The target was holo-[acyl-carrier-protein] synthase from Mycoplasmatota, an enzyme that attaches the phosphopantetheine arm to acyl carrier protein.

Target sequence: MVGIDLVKVSRFNNKTDEFVKKILSDYEQKIFKEVHPDKKPLFLARAWALKEAIFKADNSQADFSKIVVYKKDNKWCSNGFELSISHEGSLLIAIAIKKGKNEC

The site was a patch of β-strands with a greasy centre and a charged rim. Ile4, Leu6, Leu91, Ile93, Ile95 and Ile97 of the target formed the greasy part. Around them sat Lys8, Lys71, Lys75, Glu82 and Glu88, with Ser84, Ser86 and Ser90 offering polar contacts.

The binder was a 73-residue minibinder: an acidic loop, a short first helix, and two longer helices, 2 and 3, that covered the strands.

Starting binder: NDDDDDDDDRRRRAAAGGGSSEKSRLIRMFADELIAAAKELEDDPGIDDDEFERRVQRKMDRVAARIMRRLAN

Co-folded model of the target and the binder:
């Protein structure tokens, strides 16, 4: 299945700690605390767009705080999904494809 | 640990067909297409926020269907 989401990064300015806890996994929250304040909105926008795309690709992924996204070898990853991000100016888009069993 | 790199690494483009899947290349192409189209809509003064959201949603639905067709074989 395939999911796509587009967000405006500015939508994620000044989000509350409660919002952050609902969207980010514990792993991501630890990283988020160390993110430069100027980059925090982008961090949240990227996580949201990736997780919305993942949810659209697989509706069982409804609790965003249980989804872990991370960067490995300069690529965004989440177990069971192929991901891509594009970011220009204020706009960020994420696409997710759910992997089959044979694609581990 | 300041990283400003929020996009996919460009070096992966040169390794087409090796470690990168055809799926990765496909969704990268459509992500670039979508963001270009969305930027045109954002720049159009005749489109308010609600119309922007509706038109972007339609484009995303079409692209998702195109991706699904390319993968259905």
């Amino acid at each position: 299945m395939v999911g796509i989401d587009l967000v405006k990064v500015s939508r994620f300015n000044n989000k509350t700690d409660e919002f952050v806890k609902k969207i980010l996994s514990d792993y991501e929250q630890k990283i988020f605390k160390e993110v430069h304040p100027d980059k925090k909105p982008l961090f949240l926008a990227r996580a949201w767009a990736l997780k919305e795309a993942i949810f659209k690709a697989d509706n069982s992924q409804a609790d965003f705080s249980k989804i872990v996204v991370y960067k490995k070898d300069n690529k965004w990853c989440s177990n069971g999904f192929e991901l891509s991000i594009s970011h220009e100016g204020s706009l960020l888009i994420a696409i997710a494809i759910k992997k089959g069993k044979n694609e581990c | 640990n300041d990283d400003d790199d929020d996009d996919d690494d460009r070096r992966r483009r040169a390794a087409a067909g090796g470690g990168s899947s055809e799926k990765s290349r496909l969704i990268r192409m459509f992500a670039d297409e979508l963001i270009a189209a969305a930027k045109e809509l954002e720049d159009d003064p005749g489109i308010d926020d609600d119309e922007f959201e509706r038109r972007v949603q339609r484009k995303m639905d079409r692209v998702a269907a195109r991706i699904m067709r390319r993968l259905a074989n």

Every structure described here was modelled, and every effect on binding was computed, not measured. Each step tested one or more swaps against the reference, meaning the best design so far.

## Step 1: position 28

The swap was p.Arg28Trp, in helix 2 of the binder. In the reference, Arg28 only grazed the target's Ser84.

When p.Arg28Trp was introduced, the predicted complex with the target was weaker, so the reference stayed as it was. Trp28 lay against the target's Ser84, Ile85, Ser86, Ile93 and Ile95, but the whole pose shifted. Binder Ile27 lost its contacts with Glu82 and Leu83, and Ser24 lost its hydrogen bond to Lys75. A likely reason is size: the large ring gained contacts of its own at the expense of its neighbours'.

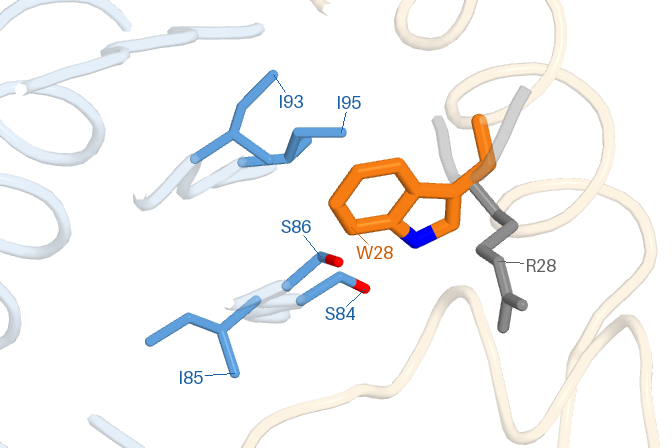
Close-up of p.Arg28Trp with target residues Ser84, Ile85, Ser86, Ile93 and Ile95; the old side chain is gray, the new one orange and the target's residues blue. Throughout, dashed lines are the polar contacts of just the one model drawn; the description keeps to bonds found in a majority of the models.

## Step 2: position 12

Next came p.Arg12Lys, in helix 1 of the binder. Arg12 had no steady contact with the target.

Honestly, the p.Arg12Lys mutant looked like a wash in the predictions, and it was not carried forward. Lys12 made no steady contact either. The swap kept the positive charge at a place that did little, which probably explains the result. The new model also lacked two salt bridges made elsewhere, by binder Asp6 and Asp49, with no visible cost.

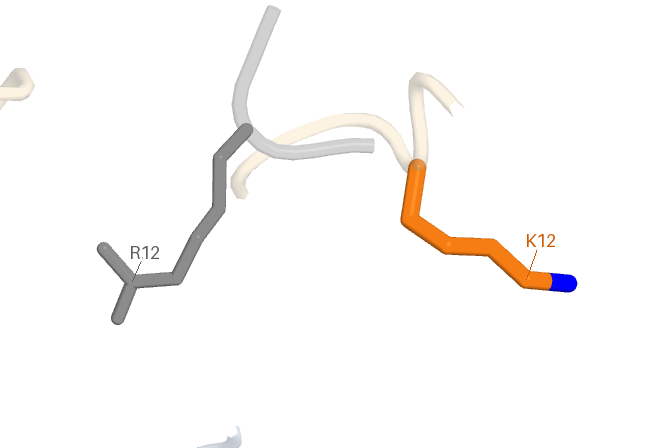
Close-up of p.Arg12Lys, with the old binder laid onto the new pose and no target residue close enough to be drawn.

## Step 3: position 34

The swap was p.Leu34Tyr, in the middle of helix 2. Leu34 nestled against Ile4 and Ile93 in the greasy centre of the target's site.

With p.Leu34Tyr made, binding to the target was predicted to be much poorer, and the reference was kept. The model of this variant was not reliable enough to read contacts for Tyr34. The likely problem is that tyrosine is larger than leucine and carries a polar hydroxyl, a poor match for a snug, oily spot.

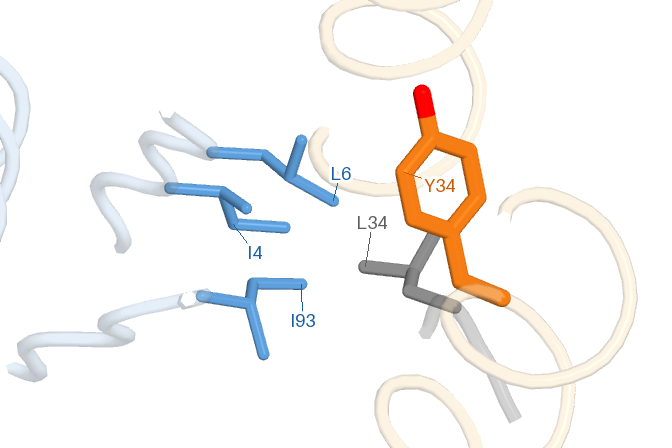
Close-up of p.Leu34Tyr with target residues Ile4, Leu6 and Ile93.

## Step 4: position 28 again

This step tried p.Arg28Ala at the helix 2 position seen in step 1. The residue being replaced was still Arg28, with its slight contact to the target's Ser84.

Introduced into this binder, p.Arg28Ala was a predicted improvement for binding, and it became part of the reference. Ala28 touched Ser84 as lightly as arginine had, so the contacts do not account for the gain. Taken with the tryptophan result, it suggests that a small side chain suits this position.

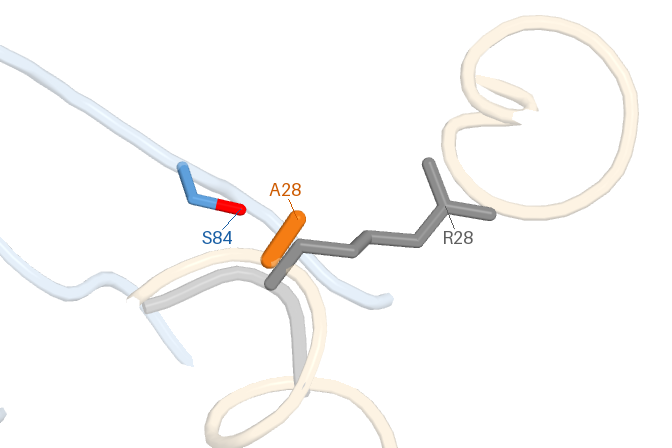
Close-up of p.Arg28Ala with target residue Ser84.

## Step 5: position 38

The swap was p.Ala38Tyr, further along helix 2. Ala38 sat close to the target's Leu6 and Leu91 but made only slight contact.

Here p.Ala38Tyr was examined, and predicted binding to the target was greatly diminished by it. The reference did not change. Tyr38 reached Leu6, Lys8 and Leu91, yet the pose shifted, and binder Ser24 and Ile27 both lost contact with Glu82. The likely reason is bulk: there was little room between helix and strands for a large ring.

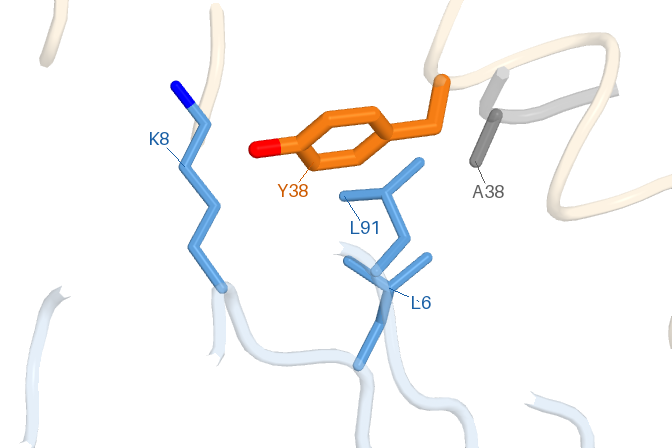
Close-up of p.Ala38Tyr with target residues Leu6, Lys8 and Leu91.

## Step 6: position 10

The swap was p.Arg10Ile, in helix 1. In the current reference, Arg10 formed a salt bridge with the target's Glu88.

When p.Arg10Ile was introduced, the modelled complex with the target was weaker, and the swap was dropped. Ile10 had no steady contact with the target. An uncharged side chain cannot pair with Glu88, and losing that attraction probably mattered.

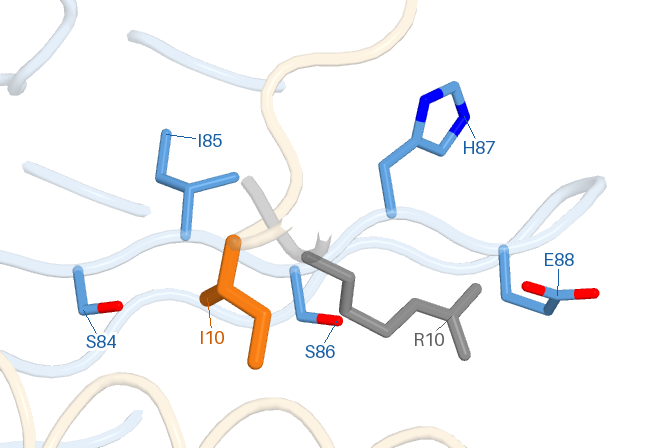
Close-up of p.Arg10Ile with target residues Ser84, Ile85, Ser86, His87 and Glu88.

## Step 7: position 32

The swap was p.Asp32Ser, in helix 2. Asp32 held a hydrogen bond to the target's Ser86.

Honestly, the p.Asp32Ser mutant looked like a step backward in the predictions, and the reference stood. Ser32 made no steady contact. Serine is also polar, but it is shorter than aspartate, so it probably fell short of Ser86.

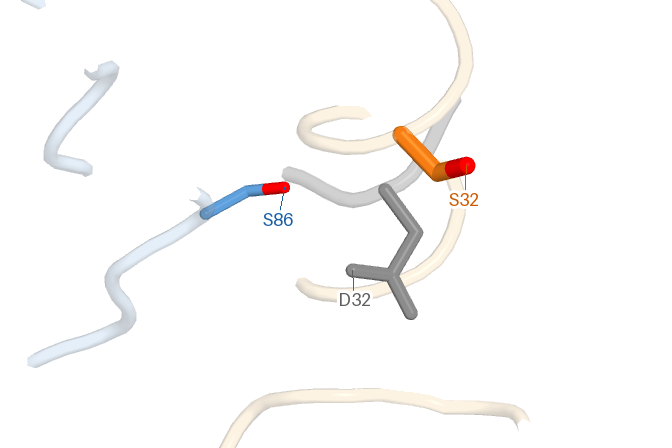
Close-up of p.Asp32Ser with target residue Ser86.

## Step 8: position 31

The swap was p.Ala31Glu, in helix 2. Ala31 rested against the target's Ile95.

With p.Ala31Glu made, binding to the target was predicted to be far poorer, so the reference was unchanged. Glu31 did find a hydrogen bond to Ser84 and lay against Ser86, Ile93 and Ile95. Even so, Ser24 and Ile27 of the binder lost contacts with Glu82. The likely cost was placing a negative charge among isoleucines, away from water.

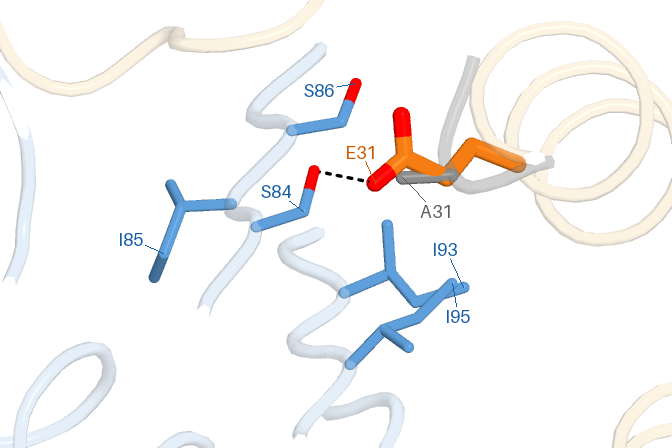
Close-up of p.Ala31Glu with target residues Ser84, Ile85, Ser86, Ile93 and Ile95.

## Step 9: positions 7, 21 and 71

Three swaps came together: p.Asp7Pro and p.Ser21Asp in loops, and p.Leu71Asp near the end of helix 3. Asp7 made slight contact with the target's Lys71 and Trp76, Ser21 had no steady contact, and Leu71 lay against Ile97.

Introduced into this binder, the trio was a predicted setback for binding, and none of it was kept. Pro7 still grazed Lys71, and Asp21 touched nothing. Asp71 gave up the contact with Ile97 and sat near the target's Glu103, which has the same negative charge. That repulsion is a plausible cause, but the three swaps were never separated.

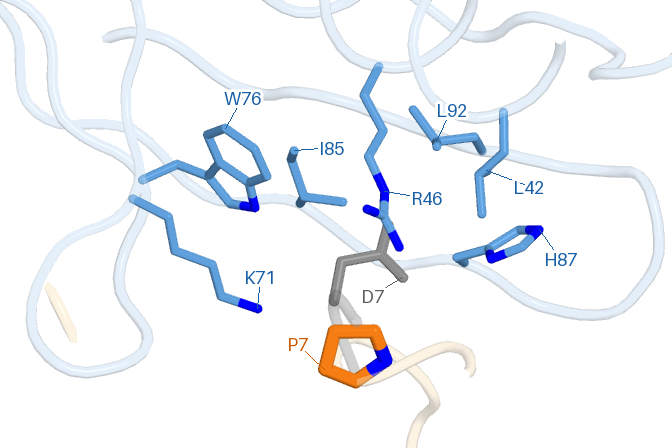
Close-up of p.Asp7Pro with target residues Leu42, Arg46, Lys71, Trp76, Ile85, His87 and Leu92.

## Step 10: positions 3, 42 and 52

The swaps were p.Asp3Thr in the first loop, p.Glu42Ala in helix 2 and p.Phe52Tyr in helix 3. Asp3 had no steady contact. Glu42 hydrogen-bonded to the target's Ser90 and leaned on Leu91, while Phe52 covered Lys8 and Leu91.

Here the three were examined together, and predicted binding to the target was greatly diminished by them. The reference was retained. Thr3 and Ala42 had no steady contact, and Tyr52 only brushed Leu6 and Leu91. Lost contact around Leu91 probably contributed, though the share of each swap is unknown.

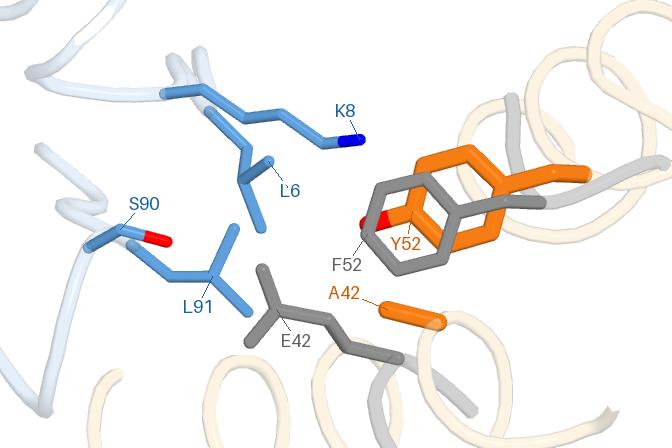
Close-up of p.Phe52Tyr and p.Glu42Ala with target residues Leu6, Lys8, Ser90 and Leu91.

## Step 11: position 4

The swap was p.Asp4Glu, in the acidic loop. Asp4 had no steady contact with the target.

When p.Asp4Glu was introduced, the predicted complex with the target was no different in strength, and the reference stayed put. Glu4 touched nothing steadily. The swap kept the negative charge and added only a little length, in a part of the loop that seemed to matter little.

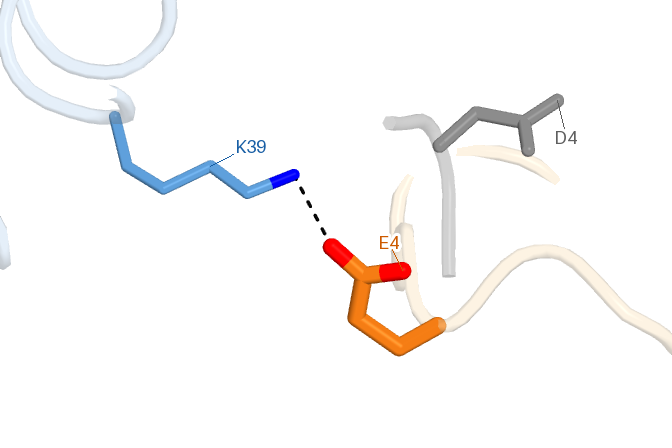
Close-up of p.Asp4Glu, with the old binder laid onto the new pose and target residue Lys39.

## Step 12: position 10 again

This step tried p.Arg10Leu. The reference still had Arg10, with its salt bridge to the target's Glu88.

Honestly, the p.Arg10Leu mutant looked like a large step backward in the predictions, and it was not adopted. Leu10 had no steady contact, just like isoleucine there. Both results fit the idea that a positive charge facing Glu88 was useful. Ser24 and Ile27 of the binder also lost contacts with Glu82.

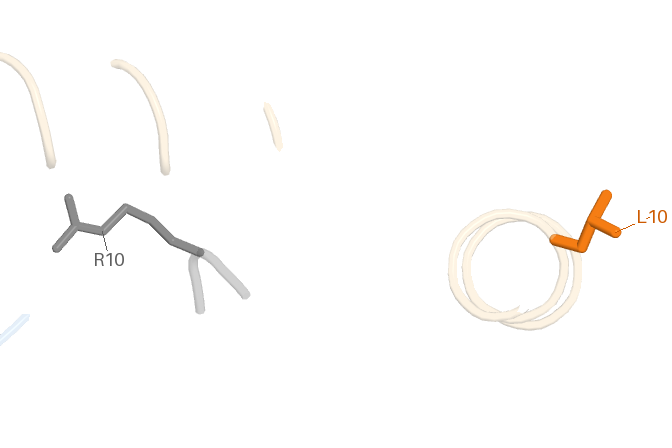
Close-up of p.Arg10Leu, with the old binder laid onto the new pose and no target residue close enough to be drawn.

## Step 13: position 42

The swap was p.Glu42His, near the end of helix 2. Glu42 hydrogen-bonded to the target's Ser90 and touched Leu91.

With p.Glu42His made, binding to the target was predicted to be better, and the swap joined the reference. His42 kept the contact with Leu91 but not the hydrogen bond to Ser90. The contacts therefore do not explain the gain.

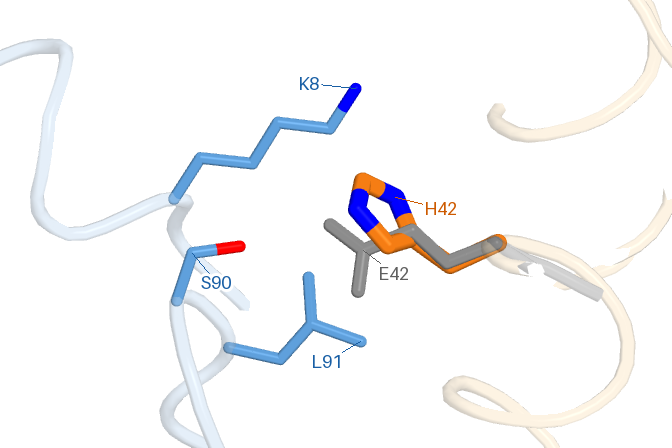
Close-up of p.Glu42His with target residues Lys8, Ser90 and Leu91.

## Step 14: positions 33, 35 and 68

The swaps were p.Glu33Arg and p.Ile35Val in helix 2, and p.Met68Arg in helix 3. Glu33 had no steady contact. Ile35 lay against the target's Ser86, Glu88, Leu91, Leu92 and Ile93, and Met68 against Val2.

Introduced into this binder, the three together were a predicted improvement for binding, and all were carried forward. Arg33 still touched nothing steadily. Val35 kept most of its greasy contacts, swapping Leu92 for His87, and Arg68 stayed against Val2. With so little change in contacts, the source of the gain is unclear, and no single swap can be credited.

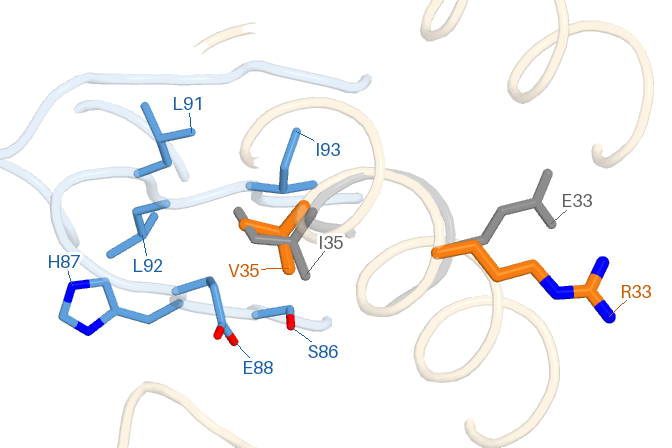
Close-up of p.Ile35Val and p.Glu33Arg with target residues Ser86, His87, Glu88, Leu91, Leu92 and Ile93.

## Step 15: positions 12, 23 and 32

The swaps were p.Arg12Ser in helix 1, and p.Lys23Ala and p.Asp32Asn in helix 2. Arg12 and Lys23 had no steady contact in the reference, while Asp32 hydrogen-bonded to the target's Ser86.

Here the three were examined together, and predicted binding to the target was unaffected by them. The reference stayed the same. Asn32 kept the hydrogen bond to Ser86, Ala23 lightly met Ile97, and the backbone at Ser12 bonded to the backbone of His87. The pose shifted around helix 1. Asparagine is close to aspartate in size and still polar, which probably let it serve the same role.

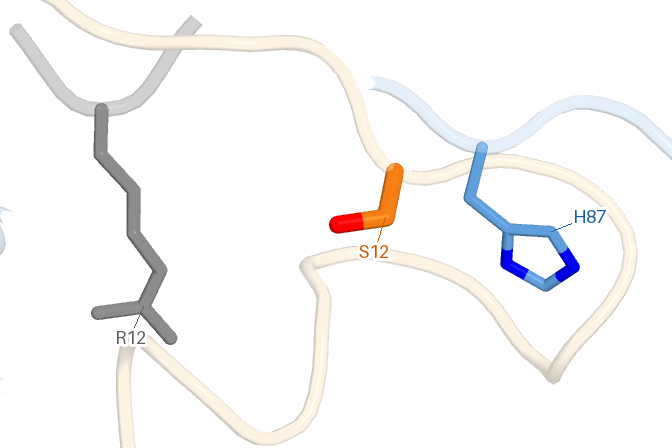
Close-up of p.Arg12Ser, with the old binder laid onto the new pose and target residue His87.

## Step 16: positions 1, 34 and 49

The swaps were p.Asn1His at the start of the chain, p.Leu34Ala in helix 2 and p.Asp49Glu in helix 3. Asn1 grazed the target's Lys39, Leu34 filled the space by Ile4 and Ile93, and Asp49 formed a salt bridge with Lys8.

When the three were introduced, the modelled complex with the target was far weaker, and the reference was left alone. His1 had no steady contact, Ala34 only skimmed Ile93, and Glu49 came near Lys8 without a salt bridge. Alanine is probably too small to fill the space leucine had filled, though the other swaps may share the blame.

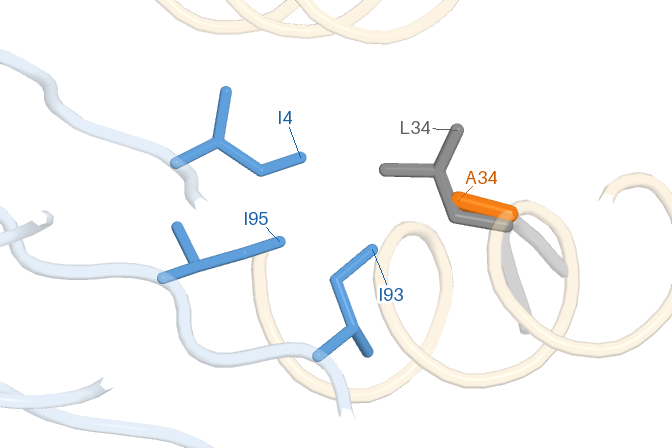
Close-up of p.Leu34Ala with target residues Ile4, Ile93 and Ile95.

## The design that came out best

The best design carried p.Arg28Ala, p.Glu33Arg, p.Ile35Val, p.Glu42His and p.Met68Arg. It was predicted to bind far better than the starting binder, with a confidently modelled interface.

Final sequence: NDDDDDDDDRRRRAAAGGGSSEKSRLIAMFADRLVAAAKELHDDPGIDDDEFERRVQRKMDRVAARIRRRLAN

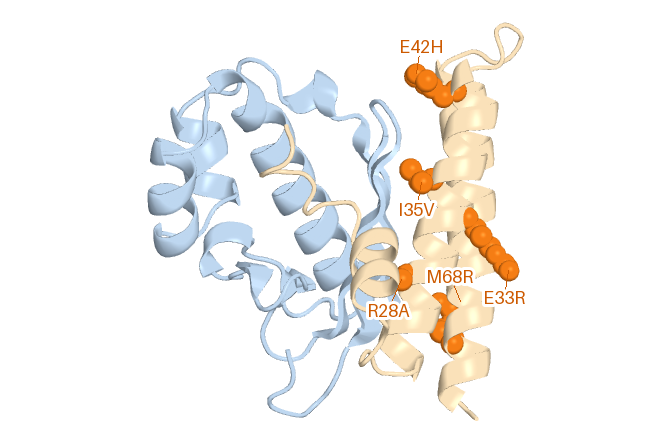
The whole final complex, with the target pale blue, the binder pale orange and the side chains that differ from the start shown as orange spheres.

## What this target wants from a binder

The predictions favored a greasy core on helices 2 and 3. Binder Ile27, Leu34, Val35, Phe52, Val56, Met60, Val63 and Ile67 covered the target's oily strands. Position 34 gave the clearest lesson: leucine was favored, tyrosine was much poorer, and alanine was poor too, though only in company. Where the helix ran close to the strands, small residues were favored. Alanine suited positions 28, 31 and 38, while large or charged replacements there lowered predicted binding.

Around that core, the predictions favored polar groups matched to their partners. Position 10 wanted a positive charge for Glu88, since both greasy replacements did worse. Position 32 wanted a polar side chain long enough to reach Ser86: aspartate did this, and asparagine seemed to as well. Asp49 paired with Lys8 in the best design, but its own weight was never isolated.

Some lessons stay open. Histidine was favored over glutamate at position 42 for reasons the contacts do not show, and the gain from positions 33, 35 and 68 belongs to the group. A negative charge at position 71, near Glu103, is probably best avoided. Conservative swaps at positions 4 and 12, where contact was scarce, changed little.